# Substitutions in a nanobody against a STAS domain-containing protein

The target is a STAS domain-containing protein from Pseudomonadota.

Target sequence: MIYLDCSGVHFGSQLDEKHLFEWAMEISGVLRWEQDTLVVRTNLSQASLRDLLALFSRYQIPMAQLSQFRTSKNEDWFAAPKTYWYNRVFGKPAR

Starting nanobody, numbered sequentially along the chain: QVQLQESGGGLVQAGGSLRLSCTYSGQLSYGAVFGWFRQAPGKERETVATIVTFNGLIQYADAVKGRFTISRDNAKDTVYLEMNSLKPEDTAVYYCASRRALSRSKEYDNWGQGTQVTVSS

Computed backbone of the complex, before any changes:
């Protein structure tokens, strides 16, 4: 199991809040919400990982914790430097 | 904002039972979390039980597992704490509190005034 801290989100409305919780549960391999924590299976399909990346990106949830999904099998697309998520997932803070 | 009011505290003998109620009013967020907390004299306030509104997820402190039950009645805007097999060490002021999940802080920011529970031996 991978435990993702989803705290620090700003919601513009109650419907916006509801949709974050519900969108996460539609992603295959997402198991449940535990208060501020999203519980996810370690082995995600490419489609599920792309959905999770999009969710975190759109709601500005810290993405560095998604680096845990990196494997030798997904390295070539997930850790490719030209992806829109590369710096937020694998980058380092500026000095 | 959410206003909270506890009731149902009192004096009870060890082994007895008590039900606390927490009525709430105001605007409740989708991801609201309710908690029962307790504080004995000279001790830090501690979490007793929590319930998440949108999915009903419940968590208990180890010290109360199997003896206490948290529940929520949406029709009555009330969260309950059913306390069974009470022990003298359960003696404390009990507080109801709420917070919004996924906010910047995990701190509970809405609190009731508390209700005293005293368990005599």
């Amino acid at each position: 199991m991978i435990y993702l801290d989803c705290s620090g989100v700003h919601f513009g409305s109650q419907l916006d809040e509801k949709h974050l919780f519900e969108w996460a549960m539609e992603i295959s391999g997402v198991l449940r919400w535990e208060q501020d924590t999203l519980v996810v299976r370690t082995n995600l399909s490419q489609a599920s990982l792309r959905d999770l990346l999009a969710l975190f990106s759109r709601y500005q949830i810290p993405m560095a914790q998604l680096s845990q999904f990196r494997t030798s099998k997904n390295e070539d697309w997930f850790a490719a430097p030209k992806t829109y998520w590369y710096n937020r997932v694998f980058g380092k803070p500026a000095r | 904002q959410v206003q909270l009011q506890e009731s149902g505290g009192g004096l009870v003998q060890a082994g007895g039972s008590l039900r606390l109620s927490c009525t709430y009013s105001g605007q409740l967020s989708y991801g609201a979390v309710f908690g029962w907390f307790r504080q004995a004299p000279g001790k830090e306030r501690e979490t007793v039980a929590t319930i998440v509104t949108f999915n009903g997820l419940i968590q208990y402190a180890d010290a109360v597992k199997g003896r206490f039950t948290i529940s929520r009645d949406n029709a009555k805007d009330t969260v309950y704490l059913e306390m069974n097999s009470l022990k003298p060490e359960d003696t404390a002021v009990y507080y109801c509190a709420s917070r919004r999940a996924l906010s910047r802080s995990k701190e509970y920011d809405n609190w009731g005034q508390g209700t005293q529970v005293t368990v005599s031996s």

All structures and binding outcomes here are computed predictions, not laboratory measurements.

## Round 1: lysine in place of Gly31

Problem: How does this CDR1 variant stack up against the incumbent, the best design so far, on predicted binding?

Solution: Far behind it. The binder's Gly31 hydrogen-bonds through its backbone to target Glu17, whereas the lysine variant cannot be placed reliably on the target. Lysine could in principle pair with glutamate, but there may be no room for it here.

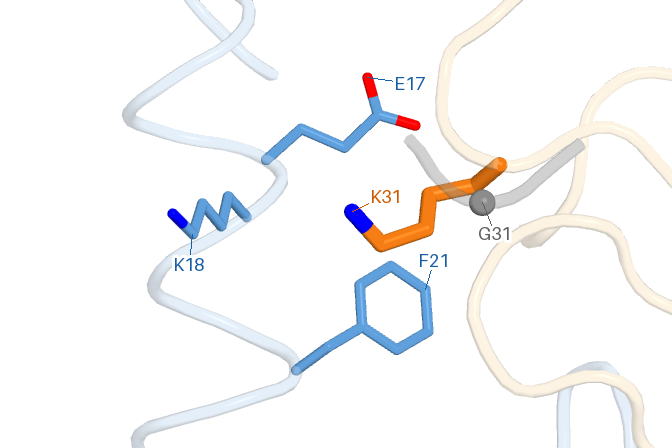
Lysine in place of Gly31 near target Glu17, Lys18 and Phe21, with the old residue gray, the new one orange and the target blue. Each close-up shows one of several predicted models, with close polar atoms joined by dashes; the description keeps to bonds found in a majority of the models.

## Round 2: tryptophan in place of Ala101

Problem: Is predicted binding lost with this CDR3 substitution?

Solution: Yes, it declines. Alanine only grazes the target, while tryptophan lies against target Phe11, Phe21 and Trp33 and hydrogen-bonds to the Gln35 backbone. Despite some gains in CDR2, binder Tyr30, Val52 and Phe54 lose packing, suggesting that the big ring displaces its neighbors.

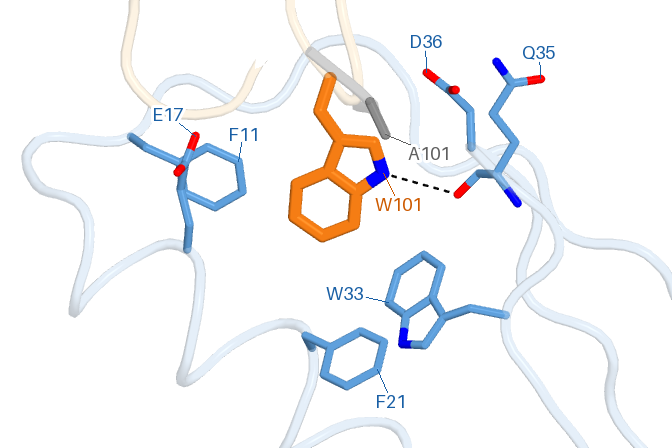
Tryptophan in place of Ala101, with target Phe11, Phe21, Trp33 and Gln35.

## Round 3: tyrosine in place of Ala32

Problem: Does this CDR1 substitution make the nanobody a weaker predicted binder?

Solution: Yes, much weaker, with no dependable binding position. Ala32 has no lasting contact with the target, so contacts do not explain this. A bulky ring may disturb the loop itself.

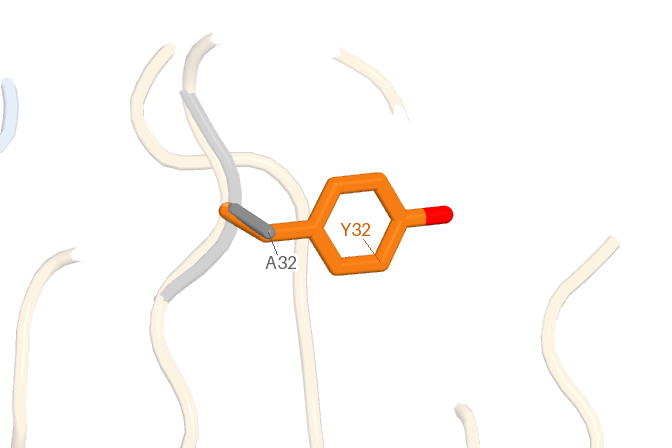
Tyrosine in place of Ala32, with no target residue close enough to show.

## Round 4: arginine in place of Ser29

Problem: Which direction does predicted affinity move with this CDR1 substitution?

Solution: Downward. Serine skims target Gln14 and Glu17, and arginine forms a salt bridge with Glu17. However, binder Tyr30 and Arg100 lose their bonds to that glutamate, and Leu102 loses its backbone bond to target Val9. The new bridge seems to compete with existing interactions.

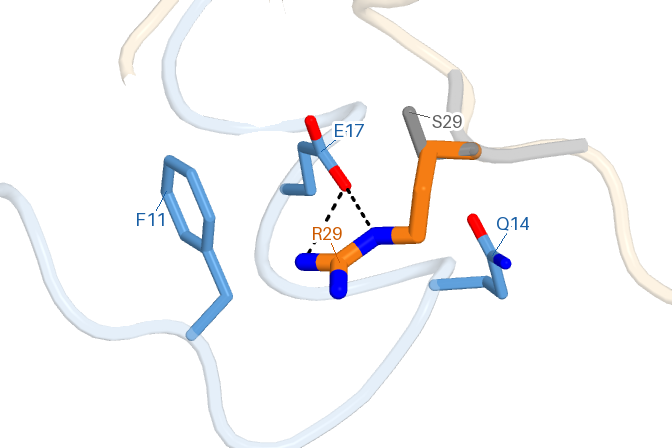
Arginine in place of Ser29, with target Phe11, Gln14 and Glu17.

## Round 5: isoleucine in place of Tyr30, glutamate in place of Val52, lysine in place of Arg100, aspartate in place of Ala101

Problem: Is this combination a predicted upgrade?

Solution: No, a steep downgrade, with no credible complex. It removes the binder's Tyr30 ring from the target helix bearing Glu17, Lys18 and Phe21, and alters Arg100, a salt-bridge partner of Glu17. The new acids may also be repelled by target Asp36, but no single cause is isolated.

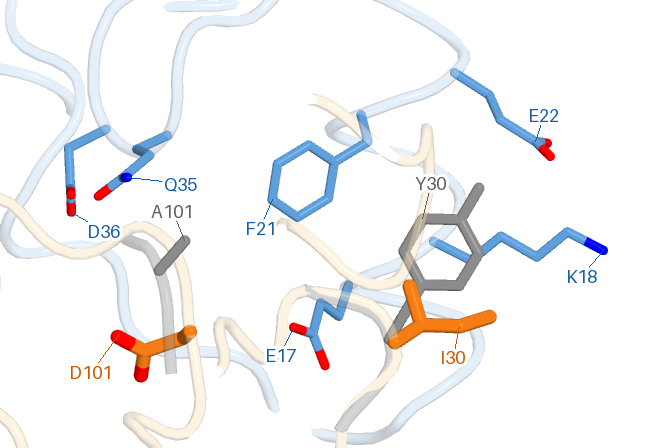
Isoleucine in place of Tyr30 and aspartate in place of Ala101, overlaid on the incumbent's pose near target Glu17, Phe21 and Asp36.

## Round 6: glutamate in place of Leu57, leucine in place of Ile58, valine in place of Ala101, lysine in place of Arg104

Problem: How does this variant compare with the incumbent on predicted binding?

Solution: Ahead of it, and all four substitutions are carried forward. In CDR2, Glu57 keeps leucine's packing on target Glu34 and adds a hydrogen bond to the Gln35 backbone, while position 58 stays out of contact. In CDR3, Val101 settles against target Phe21, Gln35 and Asp36, and Lys104 against Gly8, where their predecessors only brushed them.

Binder Arg100 loses its salt bridge, and Leu102 its backbone bond to target Val9. A closer fit may outweigh these losses, though the credit cannot be divided.

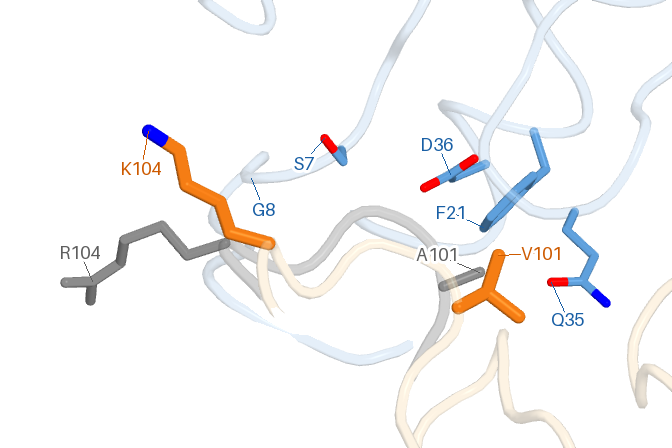
Valine in place of Ala101 and lysine in place of Arg104, with target Gly8, Phe21, Gln35 and Asp36.

## Round 7: serine in place of Arg99

Problem: Does this CDR3 substitution cost any predicted binding?

Solution: Yes, binding declines. Arginine hydrogen-bonds to target Gln35, which serine appears too short to reach. Binder Asn55 also loses its bond to the target's Trp33 backbone, and Val52 and Val101 lose some packing.

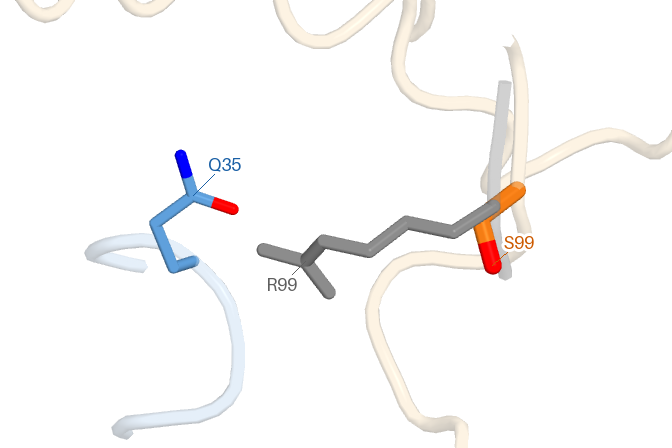
Serine in place of Arg99, with target Gln35.

## Round 8: valine in place of Leu102

Problem: Is the nanobody predicted to bind more weakly with this CDR3 substitution?

Solution: Not more weakly; more strongly, in fact, and Val102 joins the incumbent. Leucine packs against target Cys6, Val9, Phe11, Phe21 and Asp36. Valine retains just the Phe11 packing and the backbone bond to Gly8, while binder Lys104 gains contact with target Ser7. Contacts alone do not explain the improvement, but the shorter side chain may let the loop sit more comfortably.

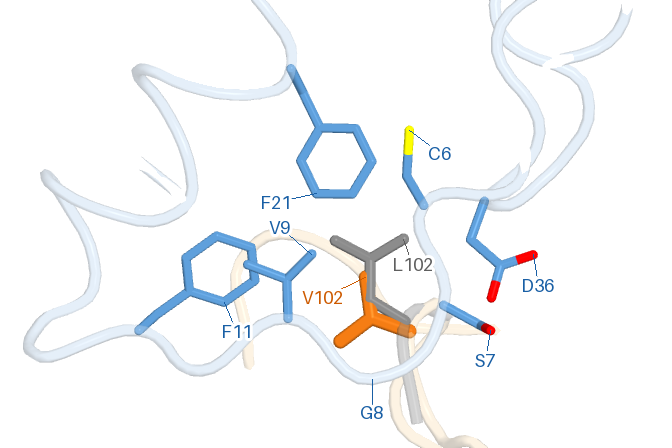
Valine in place of Leu102, with target Ser7, Gly8, Phe11 and Phe21.

## Round 9: tryptophan in place of Tyr30, glutamate in place of Gly31, arginine in place of Gln59, alanine in place of Lys106

Problem: Which way does predicted affinity go with these substitutions?

Solution: Sharply downward, and the binding position becomes uncertain. Alanine cannot keep the binder's Lys106 salt bridge to target Asp36, and Glu31 would bring like charge near target Glu17. Either could contribute, as could the added bulk at positions 30 and 59.

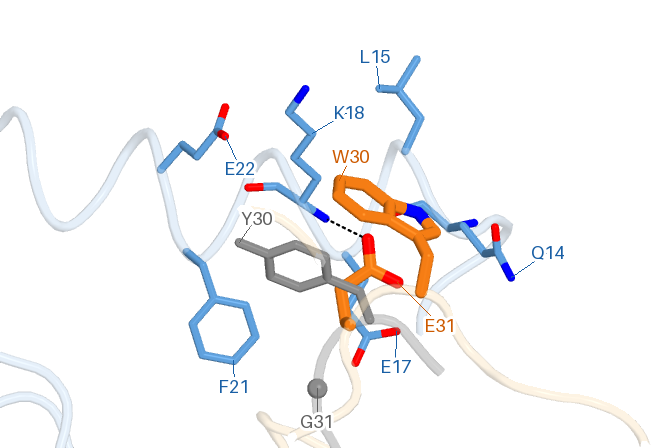
Tryptophan in place of Tyr30 and glutamate in place of Gly31, with target Gln14, Glu17, Lys18 and Phe21.

## Round 10: lysine in place of Gly31, tyrosine in place of Val52, tyrosine in place of Phe54, isoleucine in place of Val102

Problem: Is this set an upgrade in the predictions?

Solution: No, a major downgrade, without a trustworthy complex. Lys31, at the binder's backbone contact with target Glu17, has the same effect alone in round 1. It may suffice here, so little can be learned about the others.

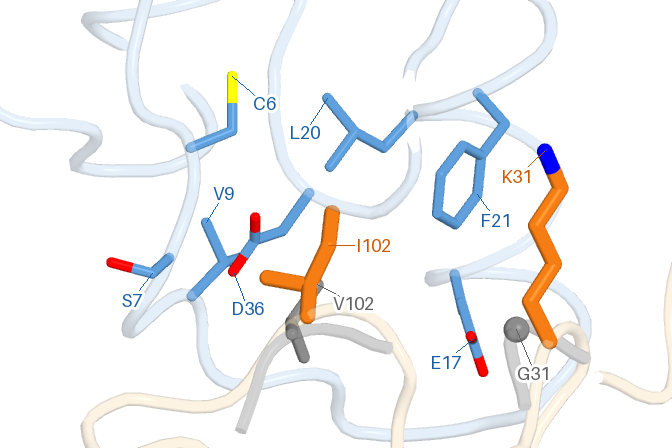
Isoleucine in place of Val102 and lysine in place of Gly31, with target Val9, Glu17, Phe21 and Asp36.

## Round 11: leucine in place of Val101

Problem: How does this CDR3 variant fare against the incumbent on predicted binding?

Solution: It falls behind. Leucine keeps valine's packing on target Phe21 and Gln35 and also reaches Asp36, but binder Asn55 loses its bond to the target's Trp33 backbone. As with tryptophan here, extra bulk seems to unsettle CDR2.

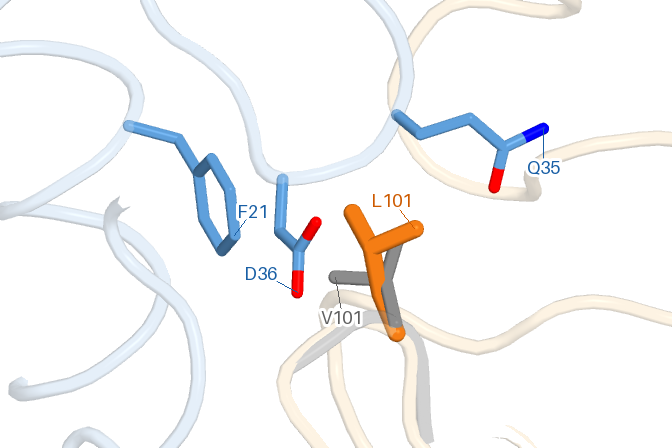
Leucine in place of Val101, with target Phe21, Gln35 and Asp36.

## Round 12: arginine in place of Tyr30, tyrosine in place of Phe54, lysine in place of Arg99, isoleucine in place of Val101

Problem: Is predicted binding lost with this combination?

Solution: Yes, it drops heavily, and no convincing complex emerges. Binder Tyr30, Phe54 and Val101 all rest against target Phe21, and Arg99 bonds to Gln35. Altering them together may disrupt the middle of the interface, but their shares are unknown.

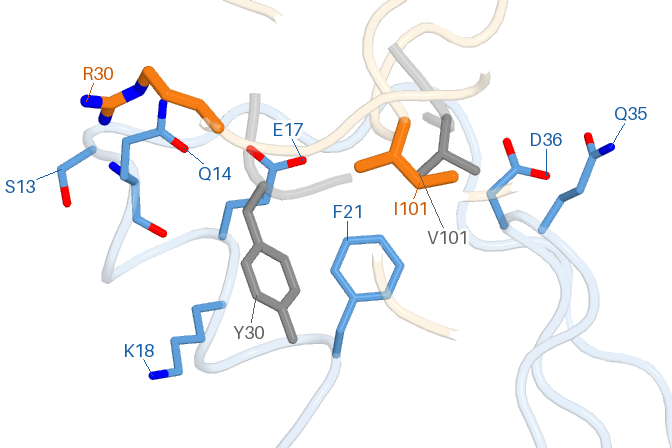
Arginine in place of Tyr30 and isoleucine in place of Val101, overlaid on the incumbent's pose near target Glu17, Phe21 and Gln35.

## Round 13: glycine in place of Tyr30

Problem: Would this CDR1 substitution give a weaker predicted binder?

Solution: Yes, far weaker, with no reliable placement. In the incumbent, tyrosine lies across target Glu17, Lys18 and Phe21, bonds to Glu22, and holds Gln14 and Glu17 through its backbone. Glycine offers no side chain to pack and probably loosens the loop.

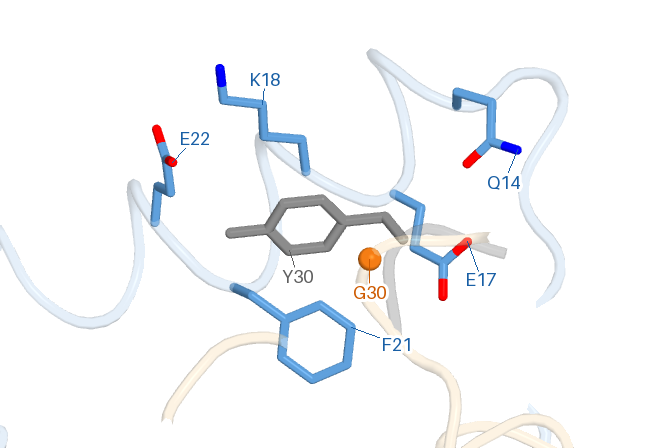
Glycine in place of Tyr30, overlaid on the incumbent's pose near target Glu17, Lys18, Phe21 and Glu22.

## Round 14: histidine in place of Tyr30, alanine in place of Val33, lysine in place of Arg100, leucine in place of Val102

Problem: In which direction do these substitutions move predicted affinity?

Solution: Downward. The binder's His30 keeps ring packing on the helix but loses the bonds to target Gln14 and Glu22, while Ala33 and Lys100 make little or no contact. Leu102 regains broad hydrophobic packing, and Arg99 replaces Lys106 as the salt-bridge partner of target Asp36. The return to leucine may contribute to the decline, given round 8.

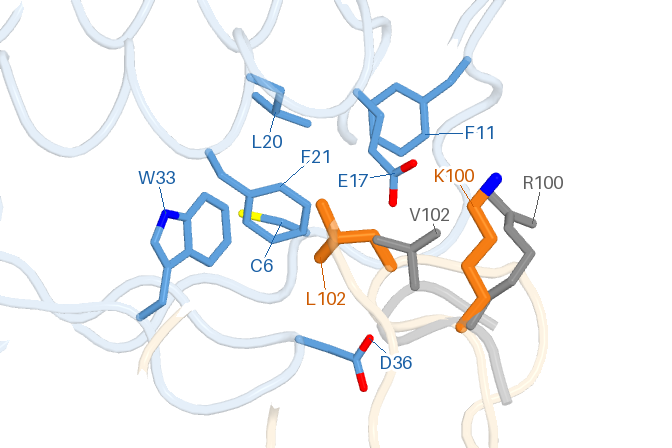
Leucine in place of Val102 and lysine in place of Arg100, with target Phe11, Glu17, Phe21 and Asp36.

## Round 15: valine in place of Leu28, methionine in place of Ser29, threonine in place of Val102, threonine in place of Lys106

Problem: Does this variant count as a predicted upgrade?

Solution: No, a large downgrade. Binder Val28 and Thr102 preserve their predecessors' contacts, and Met29 adds packing on target Glu17. But the Lys106 bridge to target Asp36 disappears, as does Tyr30's backbone bond to Gln14. Those losses could matter, and so could a polar threonine against target Phe11.

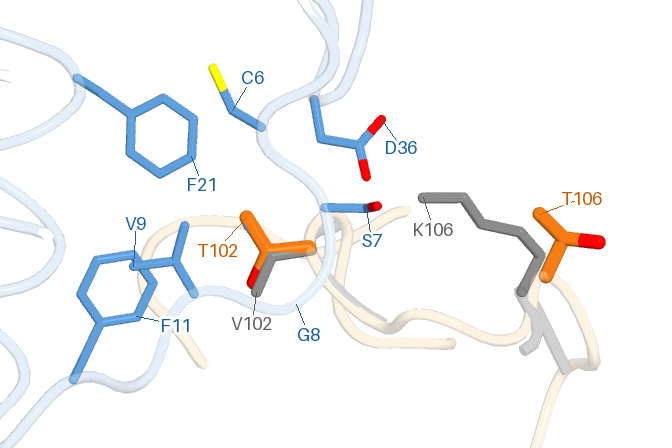
Threonine in place of both Val102 and Lys106, with target Gly8, Phe11 and Asp36.

## Round 16: phenylalanine in place of Tyr30

Problem: How does this CDR1 variant measure up to the incumbent on predicted binding?

Solution: Roughly level, so tyrosine stays. Phenylalanine keeps the helix packing and backbone bonds, giving up only the hydrogen bond to target Glu22. The ring appears to matter more than its hydroxyl.

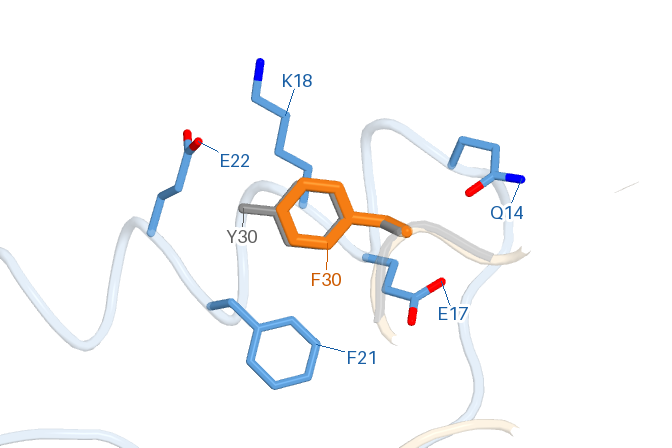
Phenylalanine in place of Tyr30, with target Glu17, Lys18, Phe21 and Glu22.

## Round 17: tyrosine in place of Phe54

Problem: Is any predicted binding lost with this CDR2 substitution?

Solution: Yes, a great deal. Tyrosine still packs against target Phe21 and Trp33 and adds a hydrogen bond to the Gln35 backbone, but binder Asn55 loses its bond to the Trp33 backbone. Accommodating a hydroxyl in this aromatic patch may shift the loop.

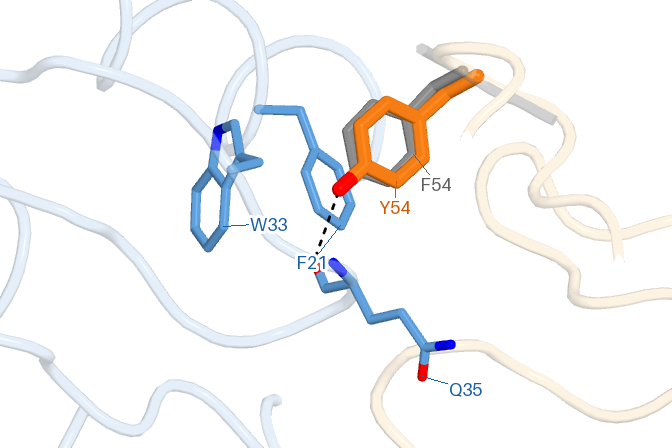
Tyrosine in place of Phe54, with target Phe21, Trp33 and Gln35.

## Round 18: arginine in place of Tyr30

Problem: Does this CDR1 substitution weaken the binder in the predictions?

Solution: Yes, greatly, leaving no well-defined complex. Although target Glu17 and Glu22 offer opposite charge, flexible arginine seems a poor replacement for an aromatic ring against Lys18 and Phe21. This substitution could by itself account for round 12, as could Tyr54.

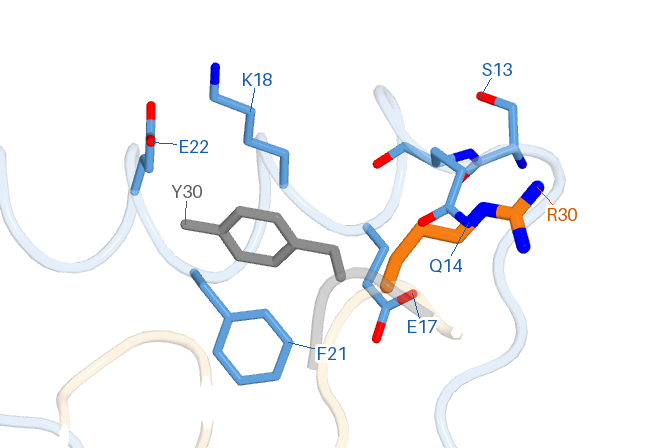
Arginine in place of Tyr30, overlaid on the incumbent's pose near target Glu17, Lys18, Phe21 and Glu22.

## Round 19: alanine in place of Ser29, phenylalanine in place of Tyr30, leucine in place of Val52, serine in place of Asn55

Problem: Where does predicted affinity go with these substitutions?

Solution: Far downward, with no dependable placement. Phe30 is tolerated alone, which points to the other substitutions or their combination. Binder Ser29 and Val52 hardly meet the target, whereas Asn55 bonds to its Trp33 backbone. Shortening Asn55 is thus a plausible but unproven cause.

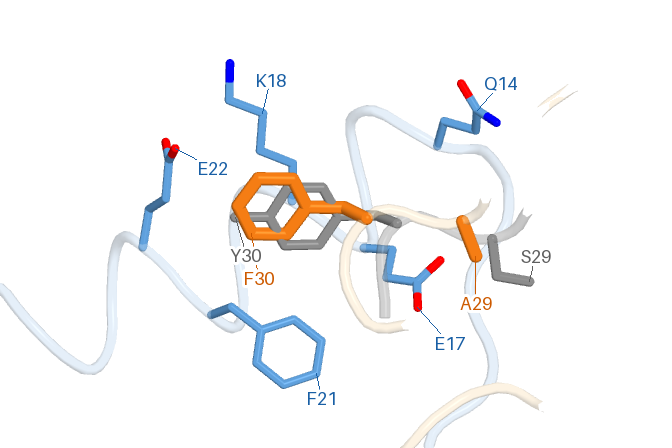
Phenylalanine in place of Tyr30 and alanine in place of Ser29, with target Gln14, Glu17, Lys18 and Phe21.

## The best design

The best design comes from round 8 and carries Glu57, Leu58, Val101, Val102 and Lys104. It is predicted to bind far better than the starting nanobody, with moderate confidence in the modelled interface.

Final sequence: QVQLQESGGGLVQAGGSLRLSCTYSGQLSYGAVFGWFRQAPGKERETVATIVTFNGELQYADAVKGRFTISRDNAKDTVYLEMNSLKPEDTAVYYCASRRVVSKSKEYDNWGQGTQVTVSS

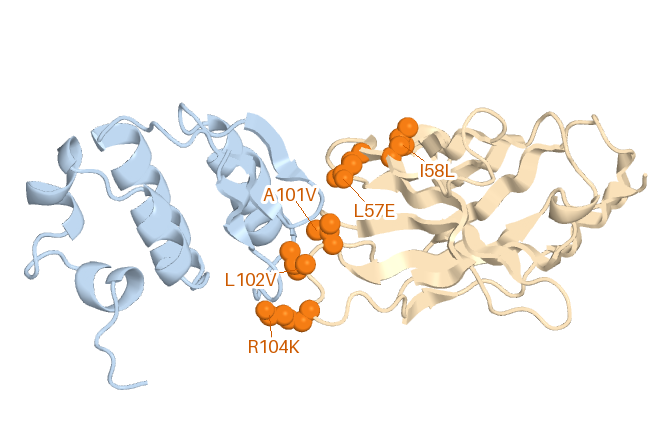
The final complex, with the target pale blue, the binder pale orange and the substituted side chains as orange spheres.

## What this target wants from a binder

Against the target's helix, the predictions favor tyrosine or phenylalanine at binder position 30, and glycine at 31, whose backbone bonds to Glu17. Target Phe21 and Trp33 suit the unhydroxylated ring of binder Phe54. Compact valines at 101 and 102, against target Phe21 and Phe11 respectively, each do better than leucine.

Around this core, the favored design uses polar side chains: binder Asn55 to the target's Trp33 backbone, Glu57 and Arg99 to Gln35, Lys104 to Ser7, and Lys106 to Asp36. Of these, only Arg99 is tested alone.

The predictions argue against arginine at 29, glycine or arginine at 30, lysine at 31, tyrosine at 32 or 54, serine at 99, and anything as bulky as leucine or tryptophan at 101. They give little reward to a new contact that comes at the cost of its neighbors' fit.